# Editing a nanobody against a Collinsella HPr domain-containing protein

The target is an HPr domain-containing protein from Collinsella.

Target sequence: MIKFQHLIEAEEGLHARPVADVAYTLNKCSSDVQITFNGKTASGRDLMEMLGLNANKGDLIDVLIVGGNEEETKEALLKVLP

Starting nanobody, numbered sequentially along the chain: DVQLVESGGGLVQPGGSLRLSCAYSGSVNSNYVVDWYRQAPGKERELVAGILHIPSVNADSTNYADSVKGRFTISRDSAKNTVYLQMNSLKPEDTAVYYCNALFFTRTVRDDYWGQGTQVTVSS

Folding the sequences together gives this model.
């Protein structure tokens, strides 16, 4: 399994288009991905759960990647994370 | 094939209001994001507002640039295939060409479209 933190830099935060891009990307990947912020956890494939994190520009989110091709999933995810 | 048509731009005095429309063609049952961007002369294009709509649960999520919060409101009328940007308390610095950008997506499909832009000028 792979764990890392990501600082949200995008003006939009983890909302709208970034959420769409993350979900679309992860639906093409073999790994399960969880994003945690402020004690809330969301599946990276679930639009509503990710929106519910209320993660914004400047927030530090925790990412957990489990199963499948974990390194490939991380590379793909880093291209679309806000 | 989807076309986006912006309308509602024009010349307005400071403190005035305008409502921009972004009309998209075709029948769309997918999730979508519609963003409004603007670009003033000599500046980079910047995000103004966005709306994500998820039809399966009839949910919306909106976001705004800090410079327009409290003054601009993004909304949708999916029955009319239109997203609106209501712009109140306009300032000269809001002068720009405003562009609509729409992303239609499912788990496996991603279609991204841009409108041609509509001019907004805020001047005495």

Every structure and outcome here reflects how a predictive model sees the interface, and none is a laboratory measurement.

## V to S at position 33

The first mutant changes V to S at position 33 in the binder's CDR1, and it ranks far worse than the starting design. V33 rests against target A16 and R17, whereas the serine mutant cannot be placed reliably on the target. A smaller, polar side chain probably fills this space poorly, so valine stays.

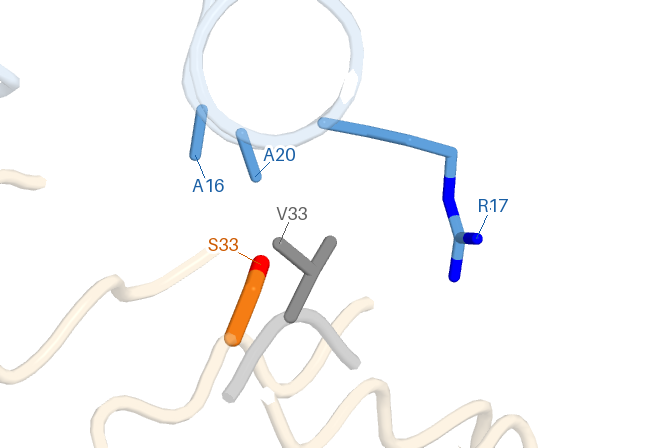
V to S at position 33, with the old side chain in gray, the new one in orange and target A16, R17 and A20 in blue. The close-ups each come from a single predicted structure, whose polar contacts are dashed; some don't hold up in repeat predictions, and the text doesn't count them.

## D to W at position 35, L to F at position 52

Changing D to W at position 35 (CDR1) and L to F at position 52 (CDR2) sharply decreases predicted affinity. Binder D35 forms a salt bridge with target R17, and binder L52 lies against target A16 and L51. The mutant has no dependable binding pose. Lost charge, added bulk or both could be responsible, and neither edit is kept.

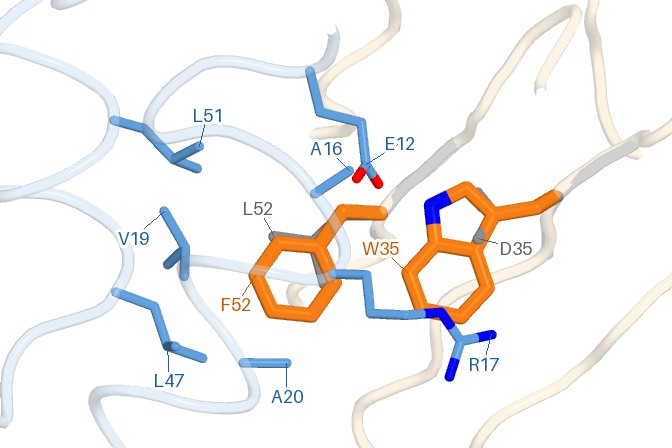
D to W at position 35 and L to F at position 52, overlaid on the earlier pose near target A16, R17 and L51.

## L to H at position 52

On its own, L to H at position 52 gives a far poorer predicted binder. Leucine offers a flexible hydrocarbon surface to target A16 and L51, and with histidine the binder's placement becomes uncertain. A polar ring seems ill suited to these nonpolar partners, and leucine is retained.

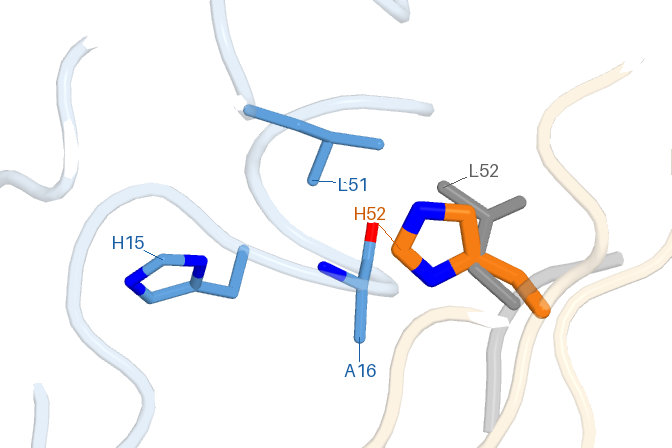
L to H at position 52, overlaid on the earlier pose beside target H15, A16 and L51.

## R to T at position 107, V to D at position 109

This mutant changes R to T at position 107 and V to D at position 109, both in CDR3, and ranks about level with the starting design. Binder R107 leans on target N27, while threonine only grazes N27 and Y24. Position 109 skims target Y24 either way, and binder V33 loses its contact with target A16. These contacts appear to matter little, and the edits are set aside.

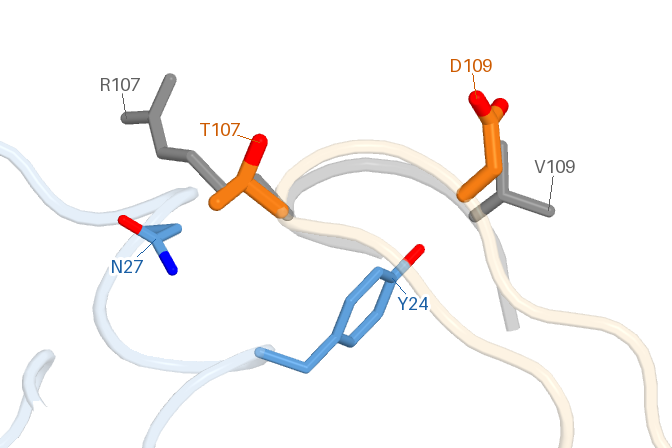
R to T at position 107 and V to D at position 109, with target Y24 and N27.

## N to L at position 31, F to Y at position 105

The predicted effect of N to L at position 31 (CDR1) with F to Y at position 105 (CDR3) is negative. Binder N31 hardly reaches target L47, but F105 sits against target A20 and L47. The mutant yields no trustworthy pose and is dropped. Tyrosine's hydroxyl may be awkward at this nonpolar patch, though either edit could be responsible.

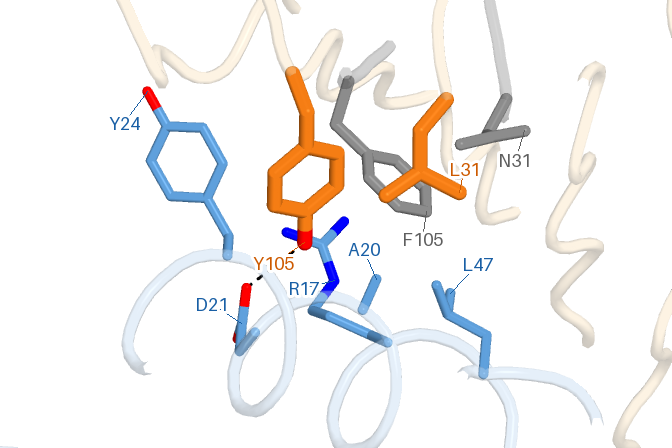
N to L at position 31 and F to Y at position 105, near target A20, D21 and L47.

## D to I at position 35, L to F at position 52

With D to I at position 35 and L to F at position 52, the design ranks far worse. The model can no longer settle on a pose. Isoleucine cannot replace the salt bridge to target R17, and phenylalanine may crowd target A16 and L51. This pair shares F52 with the earlier tryptophan mutant, so the cause remains unresolved, and the starting design stands.

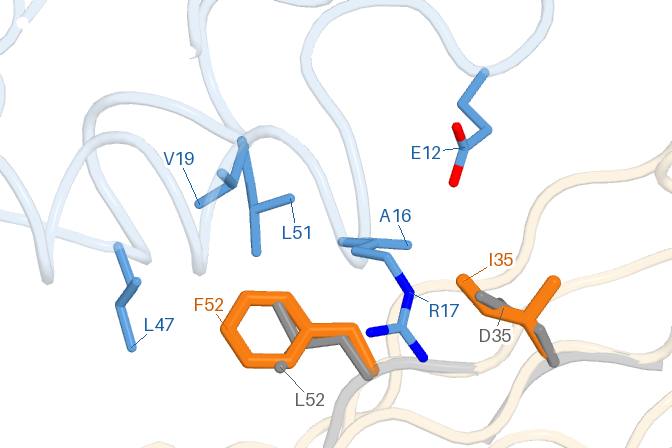
D to I at position 35 and L to F at position 52, overlaid on the earlier pose near target A16, R17 and L51.

## T to A at position 106, V to I at position 109

Predicted affinity is essentially unchanged by T to A at position 106 together with V to I at position 109. Both CDR3 positions only brush target Y24, before and after. They probably lie too far out for modest size changes to register, and neither edit is adopted.

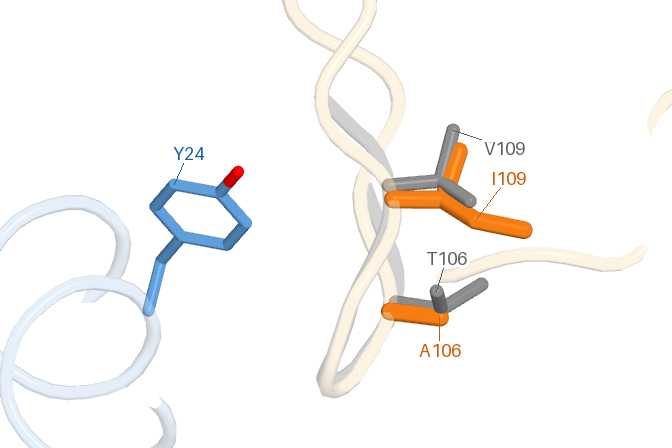
T to A at position 106 and V to I at position 109, beside target Y24.

## D to R at position 35

The single edit D to R at position 35 has a strongly negative predicted effect. Aspartate pairs with target R17, whereas the arginine mutant finds no convincing placement. Although the acidic target E12 is nearby, a long, positive side chain probably repels or crowds R17. The starting design is still the best design so far.

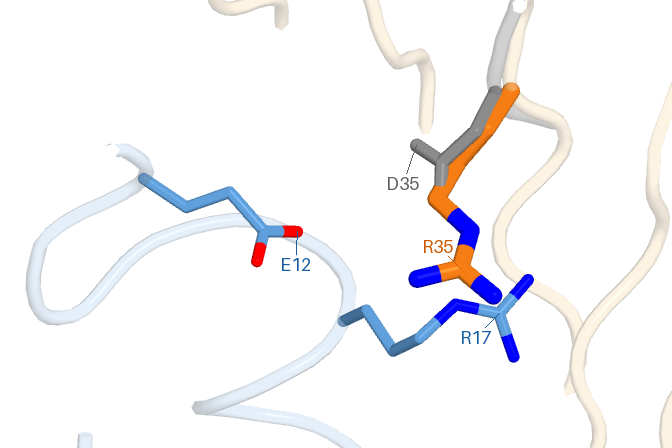
D to R at position 35, overlaid on the earlier pose with target E12 and R17.

## V to T at position 109, D to E at position 112

Combining V to T at position 109 and D to E at position 112, both in CDR3, gives a better predicted binder. Position 109 still just skims target Y24, and E112 keeps the salt bridge to target R17. Elsewhere, binder V33 loses contact with target A16, and binder D35 is no longer close to the like-charged target E12.

Glutamate's extra reach may improve the pairing with R17, but the two edits are not tested separately. Both are carried forward in the best design so far.

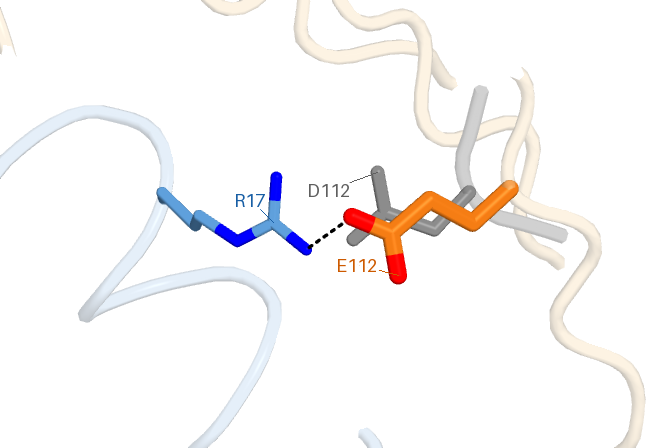
D to E at position 112, with target R17.

## N to D at position 101

Changing N to D at position 101 in CDR3 leaves the ranking about the same. A hydrogen bond to target R17 becomes a salt bridge. Binder D35 and E112 already pair with that arginine, so another acid may gain only as much as it costs in repulsion and lost hydration. Asparagine stays.

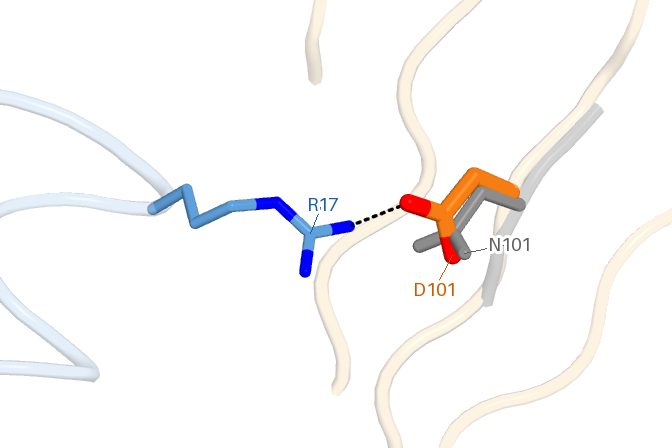
N to D at position 101, with target R17.

## R to V at position 110

Predicted affinity decreases steeply with R to V at position 110 in CDR3. Binder R110 forms a salt bridge with target D21 and lies against target Y24, while the valine mutant has no reliable pose. Short, neutral valine cannot reproduce that arrangement, whose value apparently outweighs the repulsion from nearby target R17. Arginine is kept.

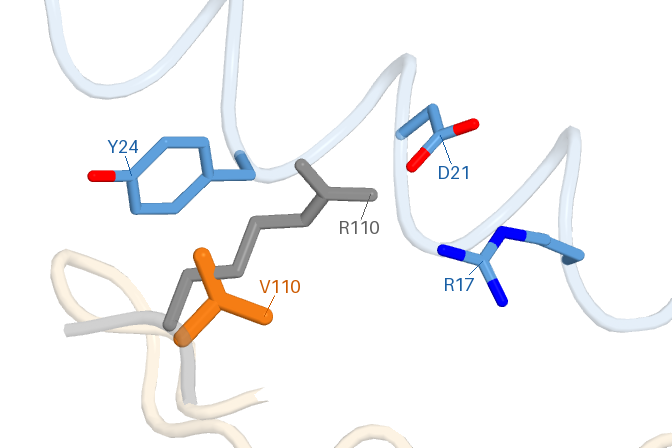
R to V at position 110, overlaid on the earlier pose with target R17, D21 and Y24.

## A to I at position 59

The mutant with A to I at position 59 in CDR2 ranks worse than the best design so far. Both side chains touch target M48, so the contacts do not explain the drop. The branched isoleucine may fit less comfortably than alanine, which remains.

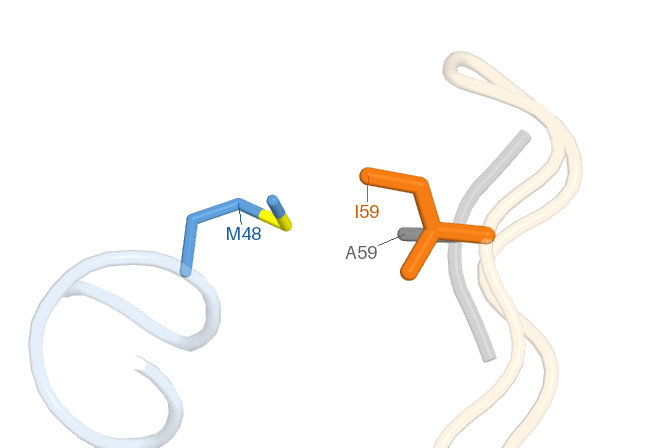
A to I at position 59, beside target M48.

## D to E at position 35

With D to E at position 35, predicted affinity increases. Glutamate preserves the salt bridge to target R17 and also lies against that residue, plausibly because it is a carbon longer. Binder V33 regains its contact with target A16. These gains seem to outweigh both the approach of E35 to the like-charged target E12 and the loss of packing between binder N63 and E12. The edit joins T109 and E112 in the best design so far.

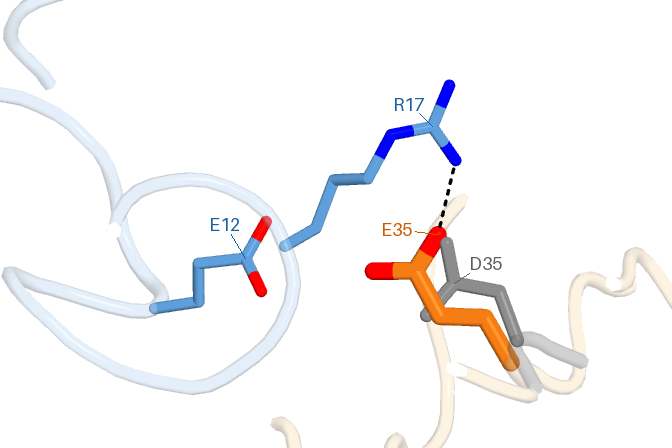
D to E at position 35, with target E12 and R17.

## Y to I at position 32

The predicted effect of Y to I at position 32 in CDR1 is positive. Neither side chain touches the target consistently, but the neighboring binder N31 now settles against target L47. The benefit may therefore be indirect, through a change in the loop's shape. I32 is carried forward.

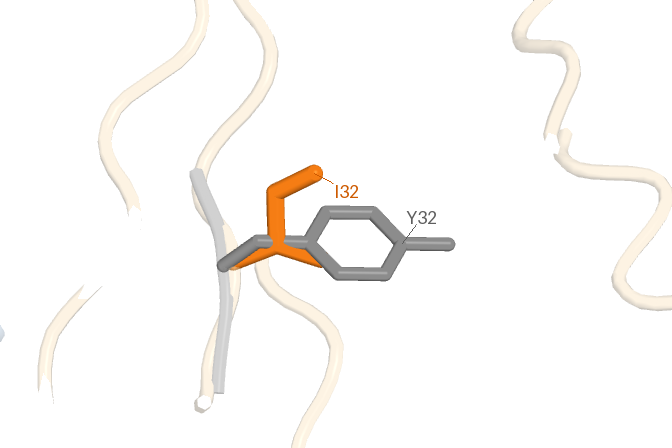
Y to I at position 32, with no target residue near enough to be drawn.

## E to D at position 35

Reverting E to D at position 35 makes a poorer predicted binder. The salt bridge to target R17 survives and the close approach to target E12 disappears, but the packing against R17 is lost, as is a hydrogen bond from binder N63 to E12. Length appears to matter here as well as charge, and glutamate stays.

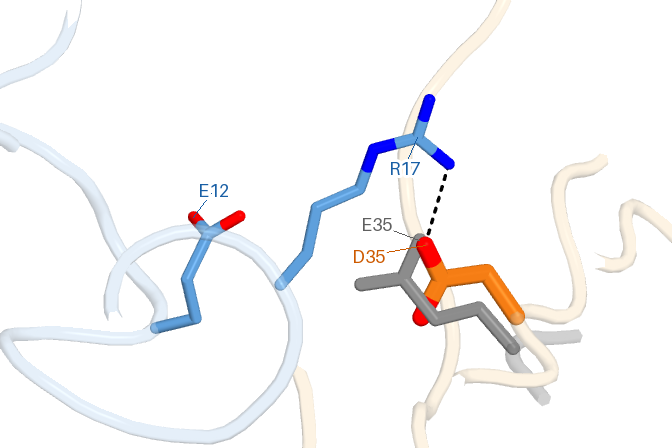
E to D at position 35, with target E12 and R17.

## L to W at position 103, F to Y at position 105

A mutant carrying L to W at position 103 and F to Y at position 105, both in CDR3, ranks worse. Tryptophan rests on target R17 as leucine does. Tyrosine keeps target A20 but trades target L47 for D21 and Y24, with a hydrogen bond to D21.

Elsewhere, binder V33, L52 and N63 lose their respective interactions with target A16, L51 and E12, the last a hydrogen bond. The larger side chains may shift the binder, gaining local contacts at the expense of distant ones. Neither edit is kept.

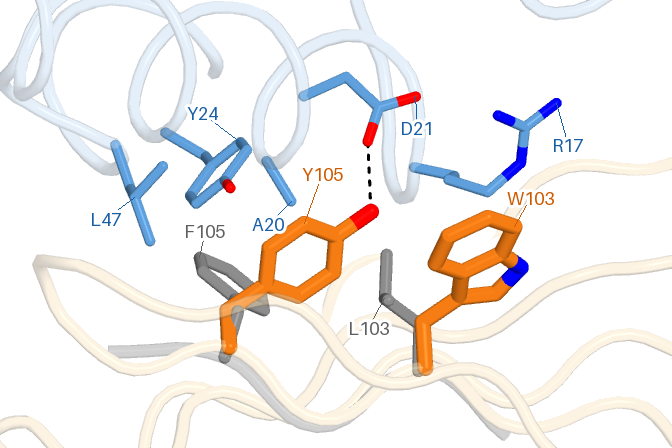
L to W at position 103 and F to Y at position 105, with target R17, A20, D21, Y24 and L47.

## V to K at position 57

Changing V to K at position 57 in CDR2 has a neutral predicted effect. Lysine contacts target M48 as valine does, presumably through its hydrocarbon stem. Binder N63 loses its hydrogen bond to target E12 without evident cost, which suggests that this bond is dispensable. Valine remains.

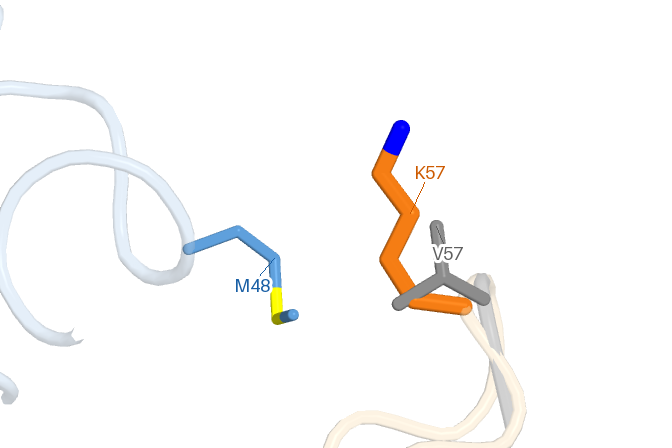
V to K at position 57, beside target M48.

## R to S at position 107

With R to S at position 107, the mutant ranks alongside the best design so far. Serine still touches target N27, and binder framework residue D66 gains a backbone hydrogen bond to target E11. Arginine's length and charge seem unnecessary here, but the edit brings no clear gain and is left out.

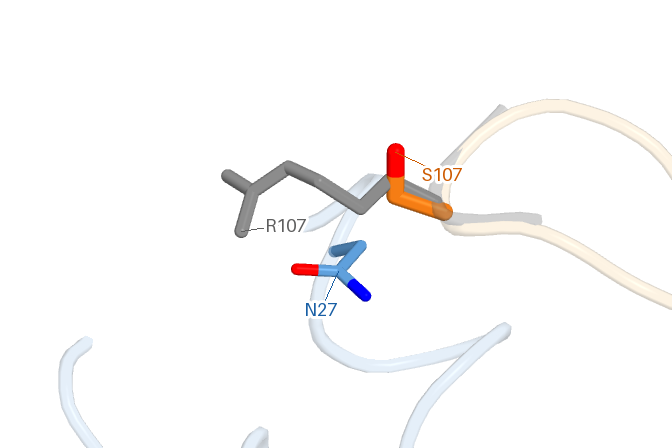
R to S at position 107, beside target N27.

## T to E at position 109

Predicted affinity holds steady after T to E at position 109. Either residue makes only glancing contact with target Y24, consistent with a tolerant position at the rim of the interface. Threonine is retained.

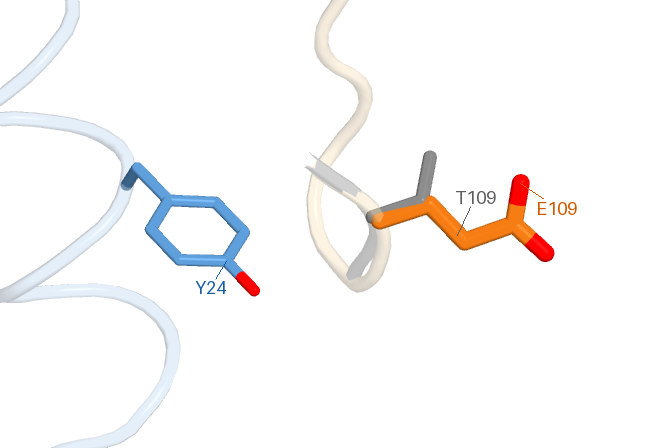
T to E at position 109, beside target Y24.

## The resulting design

The best design overall ranks far better than the start and has a confidently predicted interface. It carries Y to I at position 32, D to E at position 35, V to T at position 109 and D to E at position 112.

Final sequence: DVQLVESGGGLVQPGGSLRLSCAYSGSVNSNIVVEWYRQAPGKERELVAGILHIPSVNADSTNYADSVKGRFTISRDSAKNTVYLQMNSLKPEDTAVYYCNALFFTRTTRDEYWGQGTQVTVSS

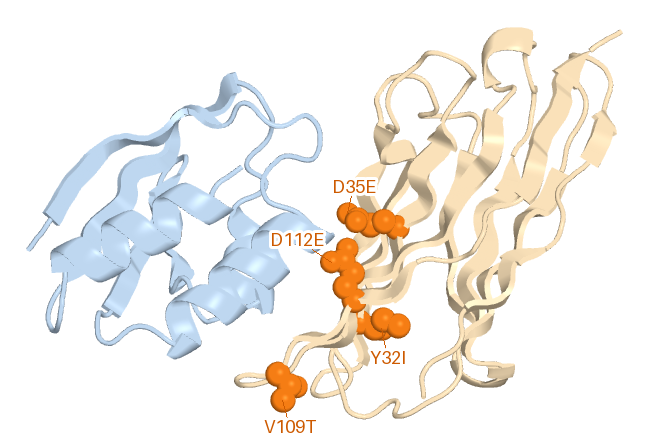
The whole final complex, with the target in pale blue, the binder in pale orange and the side chains that differ from the start as orange spheres.

## What this target wants from a binder

The predictions favor a binder that surrounds target R17 with acidic side chains at positions 35 and 112 and nonpolar ones at 33 and 103. Glutamate is preferred to aspartate at 35, while the benefit of E112 is seen only together with T109. A further acid at 101 adds nothing evident. Binder R110 supplies the long, positive side chain that reaches target D21 and Y24.

Against the target's nonpolar A16, A20, L47, M48 and L51, the predictions favor keeping binder L52, A59 and F105. Isoleucine is favored over tyrosine at binder position 32, probably through loop shape, and positions 57, 106, 107 and 109 tolerate the substitutions tried.

The edits to avoid are serine at 33, arginine at 35, histidine at 52, isoleucine at 59 and valine at 110. The predictions also disfavor a hydrophobic residue at 35 combined with F52, and Y105 combined with L31 or W103, although these pairs do not reveal which edit does the harm.